Designing a nanobody against an ATPase from Microbacteriaceae

The target here was a protein annotated as an ATPase from the bacterial family Microbacteriaceae, and the chain shown may be only one domain of it. The binder was a nanobody, a single antibody domain that reaches its target mostly through three loops, CDR1, CDR2 and CDR3. Everything described below, structures and outcomes alike, was computed: the effects come from a structure prediction model's view of the interface, and no experiment has confirmed them.

Target sequence: MLEDLVVTSTVEIDASAERVWAVVTDPEAAREYLFGTNLDADWTVGGALRWSGEWQGRPYEDHGTVLEIDPPRRLVHTHFSPRRTSGLEPDDHHTLTWTLEGSSDGPTTLSLSQDNNATPESAAHAKGVWDSLVAKVKEIAERA

Starting nanobody: EVQLVESGGGLVQAGGSLRLSCVASGIDVGENTMAWYRQPPGNERDWVATIRREYTFYADSVKGRFTVSRDNAKNTLYLQMNSLEPEDTATYYCWDYDDDIWGQGTLVTVSS

The two are predicted to dock like this:
Amino acid sequence: MLEDLVVTSTVEIDASAERVWAVVTDPEAAREYLFGTNLDADWTVGGALRWSGEWQGRPYEDHGTVLEIDPPRRLVHTHFSPRRTSGLEPDDHHTLTWTLEGSSDGPTTLSLSQDNNATPESAAHAKGVWDSLVAKVKEIAERA
Amino acid sequence: EVQLVESGGGLVQAGGSLRLSCVASGIDVGENTMAWYRQPPGNERDWVATIRREYTFYADSVKGRFTVSRDNAKNTLYLQMNSLEPEDTATYYCWDYDDDIWGQGTLVTVSS
Repeated sequence: MLEDLVVTSTVEIDASAERVWAVVTDPEAAREYLFGTNLDADWTVGGALRWSGEWQGRPYEDHGTVLEIDPPRRLVHTHFSPRRTSGLEPDDHHTLTWTLEGSSDGPTTLSLSQDNNATPESAAHAKGVWDSLVAKVKEIAERA
Repeated sequence: EVQLVESGGGLVQAGGSLRLSCVASGIDVGENTMAWYRQPPGNERDWVATIRREYTFYADSVKGRFTVSRDNAKNTLYLQMNSLEPEDTATYYCWDYDDDIWGQGTLVTVSS
């Protein structure tokens, strides 16, 4: 049975929500917190997201769509990776939810949730990866 | 048929080091997202580290002490474990995320 397990990674950032939002949506900052992956995003509802790069001489490309966007508080988007062997496994399709809570002057609590994790083990893996991602967002956002 | 075979476990004193190996067949270790997990005696299986593409990720409890890597020519995943503590005692498993295949595990015992 493929049940929807949701993982959430949370970090407190000593910066305003507007600063954190700017980091999350900036393609150059995204290249850093996405560990070298390039992000090409249309930040409007229905807008396309494309994650791309090259690994061992082979290009990769994942796709998504913005479902909700409410600056500087909330971003919901999909993520799809067509590279998986079957192409239709539950772990190929996710909805990611970003929330920024706190006063406009900071600090900001940033949460990132990912749905559709097929097993507790894959959920733990995903949480570990997203913990590292939000820690990097914190690092970038706290730079002077 | 995908198979993962761990080795390199054993008894080591606290502060010591071990390198675990996971030899893969039926997949290309360099193409897949691979991970290490561990199961302490009587406890649940815990995530330790993931290697995905050129990036590595670690559980907080092992960060700075453990390093995951791979040798594509040998089709082998490694876990270098340094500054070992008794709390690191567990059966260590490698996991192929893309195929949801586990190895049989290798036991690491860290004595004080």

Residues are numbered straight along each chain as shown, not by an antibody scheme.

The site on the target combined three kinds of surface. There was a greasy patch around Phe35, with Val129 and the edge of Ser132 nearby. There was a strand surface made by Trp55, Arg58 and Tyr60, next to Gln56. And there was a helical stretch with Glu121, Ser122, Ala124, His125 and Gly128, flanked by the positive pair Arg83 and Arg84.

The starting nanobody was modelled across all three. In CDR1, binder Glu31 paired its negative charge with target Arg58. In CDR2, Tyr55 and Phe57 sat against Phe35, Arg53 lay on Trp55 and Tyr60, and Thr50 hydrogen-bonded to His125. In CDR3, Trp95 and Tyr97 rested on His125. From the framework, Tyr37, Trp47 and Trp102 contacted the helical stretch.

The first mutant was Glu31→Ser/Tyr55→Asp. The predicted change in binding was a large decrease. Before the mutations, Glu31 held a salt bridge to target Arg58, while Tyr55 lay against Phe35 and hydrogen-bonded to its backbone. Afterwards the model could no longer place the nanobody on the site with confidence, so neither new side chain had a contact we could trust. A likely reason is that aspartate, small and charged, is a poor partner for the greasy Phe35. With two mutations made together, though, the loss could not be assigned to either one. The starting design remained the best design so far.

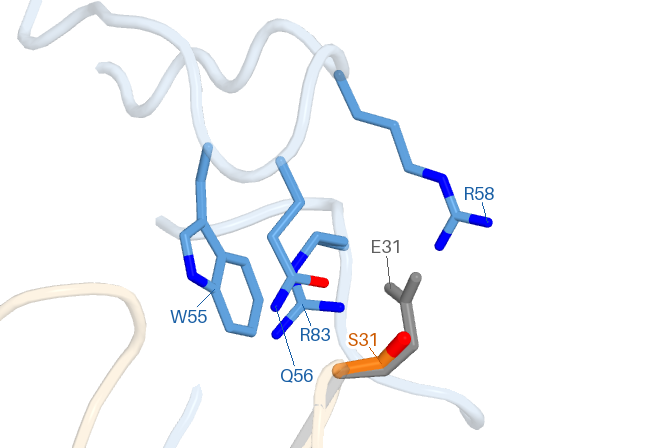
Close-up of Glu31→Ser, laid onto the earlier design's pose, with the old side chain in gray, the new one in orange and target residues Trp55, Gln56, Arg58 and Arg83 in blue. Throughout, dashed lines are the polar contacts of just the one model drawn; the text goes by what most predictions agree on, which may be fewer bonds.

Next came Asp99→Asn, in CDR3. Predicted binding held, at about the same level. Asp99 had only grazed target Thr85, and asparagine, nearly the same size but without the charge, made similarly light contact with Arg84, Thr85 and Ser86. Over in CDR1, Glu31 no longer lay against Arg58. The small effect probably reflects how little this side chain touched in either form. The mutation was not carried forward.

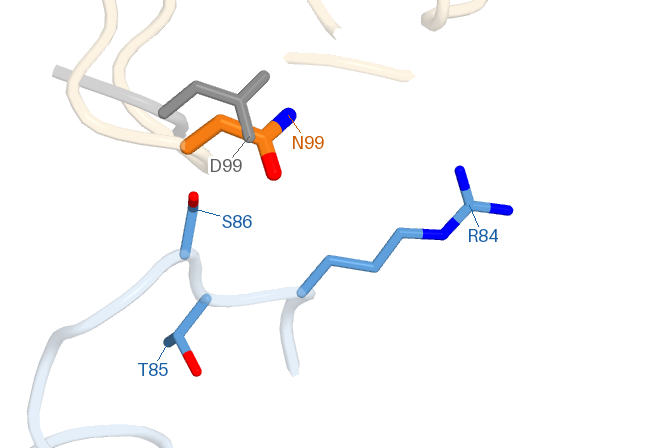
Close-up of Asp99→Asn beside target residues Arg84, Thr85 and Ser86.

The third mutant, Tyr97→Asn, was also in CDR3. Its predicted affinity for the target went down. Tyr97 had rested its ring on target His125. With asparagine there, the model gave no dependable placement at the interface. Asparagine is smaller, polar and has no ring, so it probably could not replace that broad contact. The starting design still stood as the best.

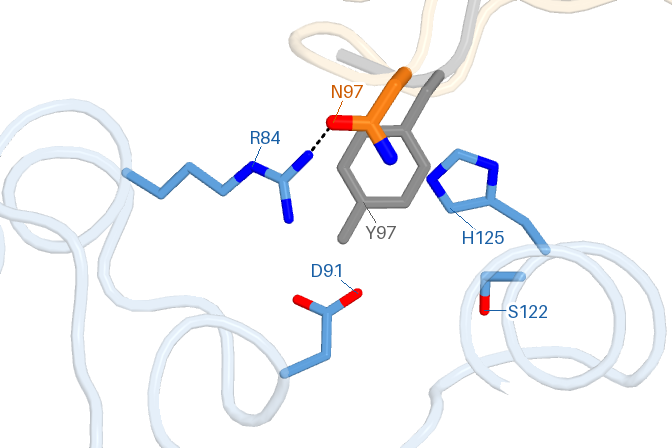
Close-up of Tyr97→Asn with target residues Arg84, Asp91, Ser122 and His125.

We then returned to CDR1 with Glu31→Leu. Modelled in complex with the target, this mutant was seemingly a stronger binder. The salt bridge to Arg58 was gone, but leucine lay against both Gln56 and Arg58, and the backbone at position 31 hydrogen-bonded to Arg84. Binder Trp47 also picked up contact with Ala124. The inference is that a greasy side chain could use this surface at least as well as a charged one. Leu31 was carried forward into the best design so far.

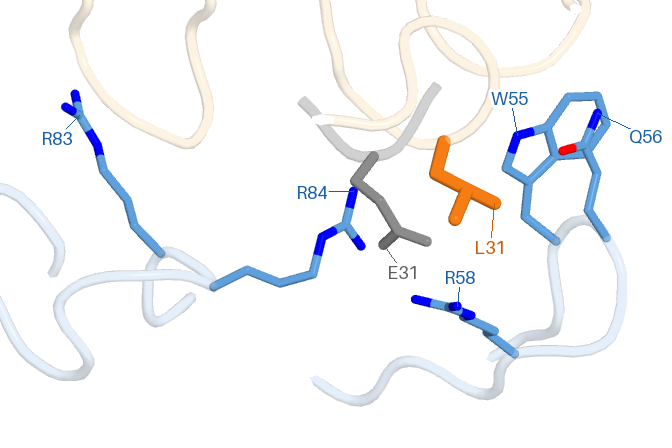
Close-up of Glu31→Leu with target residues Trp55, Gln56, Arg58, Arg83 and Arg84.

On that new background came Asp98→Gln, in CDR3. The predicted outcome for engagement of the target was a large loss. Asp98 had formed a salt bridge with target Arg84. Glutamine is polar but neutral, so it could not keep that charge pairing, and the model lost its confident placement of the binder. Losing a negative charge beside the arginine pair is the probable cause. The Leu31 design stayed in place.

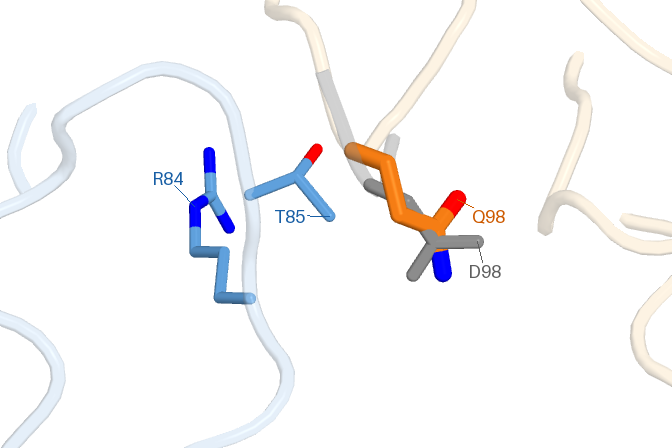
Close-up of Asp98→Gln with target residues Arg84 and Thr85.

The following mutant was Tyr55→Asn, in CDR2. The mutation was predicted to compromise affinity for the target severely. Tyr55 had been lying against Phe35, and with asparagine the confident pose disappeared. This time position 55 was changed alone, so its loss was enough to cause a large drop. As with aspartate earlier, the replacement was small and polar, which probably suits Phe35 badly. The best design so far kept its tyrosine.

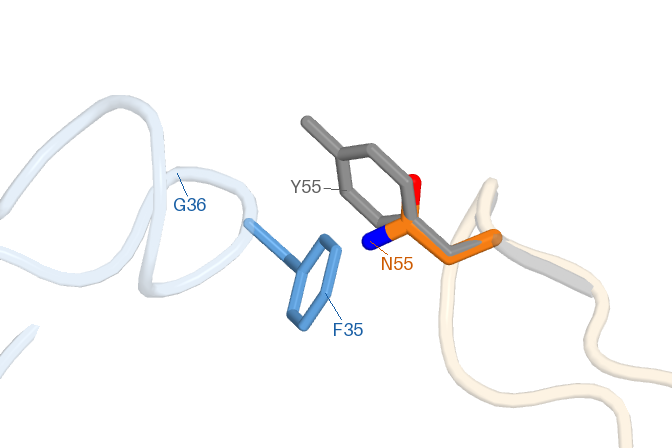
Close-up of Tyr55→Asn, laid onto the earlier design's pose, with target residues Phe35 and Gly36.

Phe57→Met tested the neighboring part of CDR2. The predicted change in binding was a large decrease. Phe57 had filled a spot bordered by Phe35, Val129 and Ser132 on the target. Methionine is also greasy, yet the model could not settle the complex once it was there. Since greasiness was kept, the missing aromatic ring is the likelier explanation. Phe57 was retained.

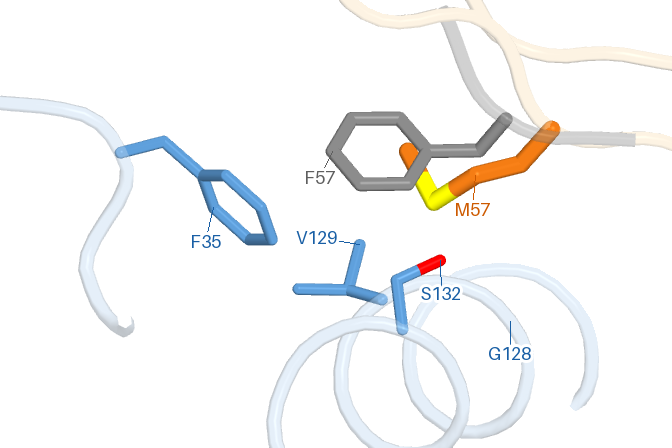
Close-up of Phe57→Met with target residues Phe35, Gly128, Val129 and Ser132.

Then came Asp100→Val, back in CDR3. Predicted binding worsened, and by a wide margin. That is hard to read from the contacts, because Asp100 had only brushed target Arg83. Swapping a negative charge for a greasy side chain near an arginine may have hurt, but so slight a contact does not account for the whole loss, or for the model's failure to place the mutant confidently. The best design so far was unchanged.

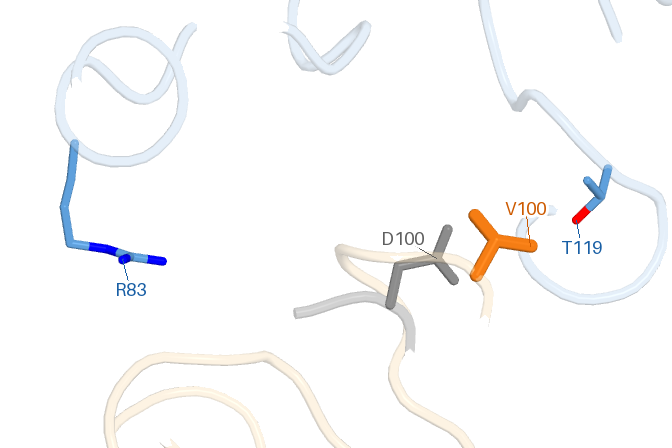
Close-up of Asp100→Val with target residues Arg83 and Thr119.

The next mutant combined two CDR3 changes, Tyr97→Asp/Asp100→Glu. Predicted affinity went down. Tyr97 had rested on His125, with its backbone hydrogen-bonded to Arg83; Asp97 made only glancing contact with Arg84. Glu100, longer than the aspartate it replaced but equally negative, had no steady partner on the target. Binder Trp95 also came away from His125, and binder Asp60 ended up near target Asp131, two like charges. Losing the ring at position 97 is a plausible contributor, but the pair was not separated here. Neither mutation was kept.

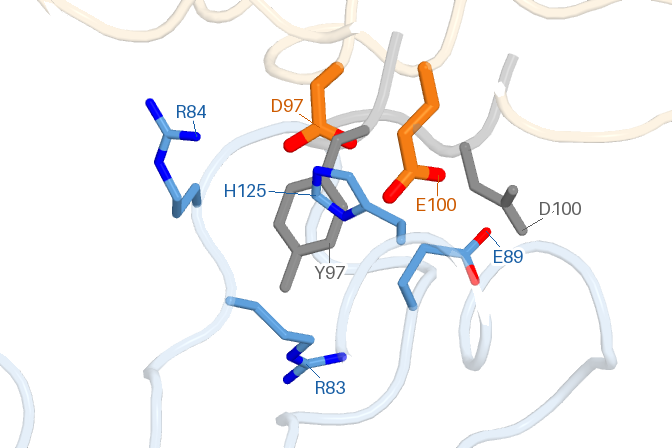
Close-up of Tyr97→Asp/Asp100→Glu with target residues Arg83, Arg84, Glu89 and His125.

Position 57 came up again with Phe57→Leu. Modelled in complex with the target, this mutant was seemingly a much weaker binder. The phenylalanine contacts with Phe35, Val129 and Ser132 were again replaced by a complex the model could not place reliably. Leucine, like methionine, is greasy but has no ring, so the same inference applies. The best design so far still carried Phe57.

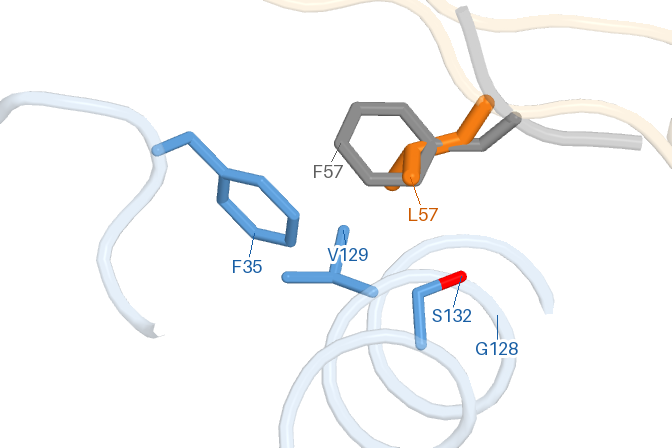
Close-up of Phe57→Leu with target residues Phe35, Gly128, Val129 and Ser132.

After that came Leu31→Phe/Asp99→Asn. The predicted outcome for engagement of the target was an improvement. Leu31 had lain on Gln56 and Arg58; Phe31 reached Trp55, Arg58 and Arg83. Asn99 kept only a light touch on Thr85, where Asp99 had been in fuller contact. Nearby, binder Asp28 gained a salt bridge to Arg58, and the backbones of Gly30 and Tyr97 gained hydrogen bonds to Gln56 and Arg84. An aromatic ring suits a surface of tryptophan and arginines, so Phe31 is the likelier source of the gain. Asp99→Asn had made little difference alone on the starting design, but the two were not separated on this background. Both were carried forward.

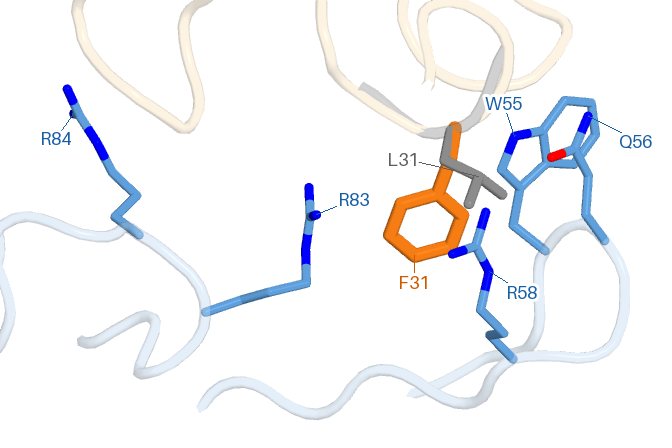
Close-up of Leu31→Phe with target residues Trp55, Gln56, Arg58, Arg83 and Arg84.

Arg52→Met, in CDR2, was tried on this updated design. The mutation was predicted to boost affinity for the target. Arg52 had done little beyond grazing Val129, while Met52 lay against Phe35. Binder Asn32 also gained a hydrogen bond to Arg83, and the Arg53 side chain gained one to the backbone of Phe35. Trading a charged side chain for a greasy one beside Phe35 probably explains at least part of the benefit. Met52 joined Phe31 and Asn99 in the best design so far.

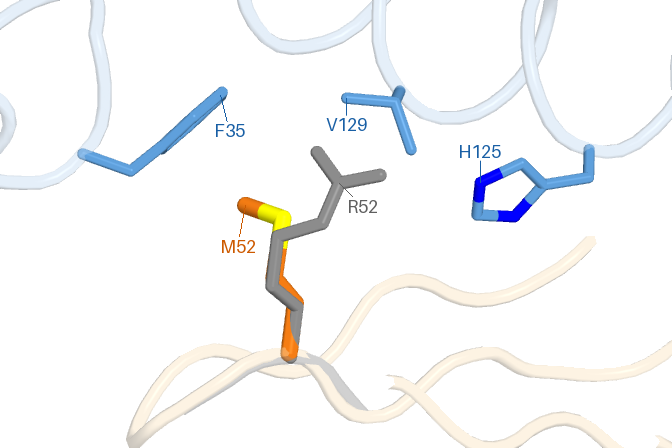
Close-up of Arg52→Met with target residues Phe35, His125 and Val129.

Phe57→Met was then repeated on the new background. The predicted change in binding was a decrease, though not as severe as before. This time the complex was placed, and Met57 touched the same three residues as phenylalanine had: Phe35, Val129 and Ser132. The one listed loss was the Asn32 hydrogen bond to Arg83. A ring may simply fit beside Phe35 better than a flexible chain, but the contacts alone do not settle it. Phe57 stayed.

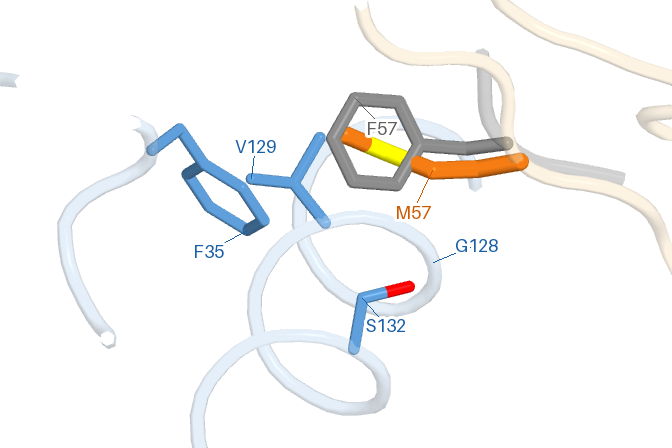
Close-up of Phe57→Met in the updated design, with target residues Phe35, Gly128, Val129 and Ser132.

Next was Phe31→Trp. Predicted binding held at about the same level. Trp31 covered the same Trp55, Arg58 and Arg83, and its backbone gained a hydrogen bond to Arg83. Against that, Gly30 lost its backbone bond to Gln56, and Asn32 lost its bond to Arg83. One large aromatic side chain had replaced another, and the gains and losses seem to have roughly balanced. Phe31 was kept.

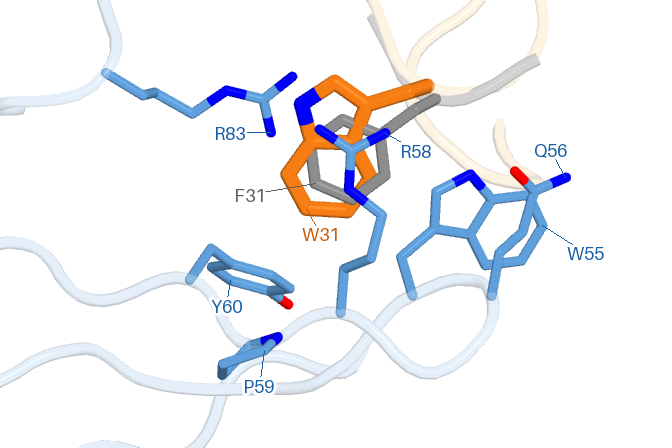
Close-up of Phe31→Trp with target residues Trp55, Gln56, Arg58, Pro59, Tyr60 and Arg83.

Finally came Gly30→Gln, in CDR1. Predicted affinity stayed about the same. The backbone at position 30 kept its hydrogen bond to Trp55 but lost the one to Gln56. Phe31 gained contact with Gln56 and left Arg83, while Asp28 and Asn32 lost their bonds to Arg58 and Arg83. Given those losses, the contacts do not readily explain why the prediction barely moved. Glycine was retained.

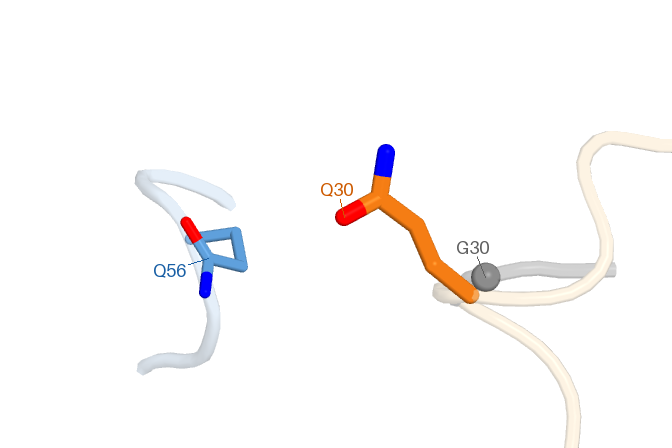
Close-up of Gly30→Gln with target residue Gln56.

The overall best was therefore the design carrying Glu31→Phe, Arg52→Met and Asp99→Asn, predicted to be a far stronger binder than the starting nanobody.

Final nanobody: EVQLVESGGGLVQAGGSLRLSCVASGIDVGFNTMAWYRQPPGNERDWVATIMREYTFYADSVKGRFTVSRDNAKNTLYLQMNSLEPEDTATYYCWDYDNDIWGQGTLVTVSS

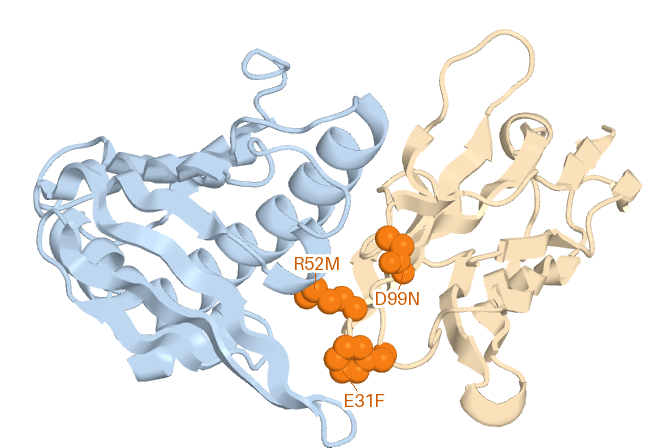
The whole final complex, with the target in pale blue, the binder in pale orange and the side chains that differ from the start as orange spheres.

What does this target want from a binder? Around Phe35, the predictions favor greasy and aromatic side chains: tyrosine at 55, phenylalanine at 57 and methionine at 52. Small polar replacements at 55 should be avoided, and leucine or methionine did not adequately replace the ring at 57. Against Trp55, Arg58 and Arg83, they favor a large aromatic at 31, with phenylalanine and tryptophan about equal, although phenylalanine arrived alongside Asp99→Asn. By His125, they favor keeping tyrosine at 97; asparagine was worse alone, and aspartate was worse in a pair. Facing the two arginines, they favor a negative charge at 98, and aspartate at 100 is safer than valine, for reasons the contacts leave unclear. Positions 30 and 99 look more forgiving. The broader lesson is to match each patch: rings and greasy chains for the Phe35 pocket, a broad ring over the tryptophan and arginine surface, and negative charge where the arginines can meet it.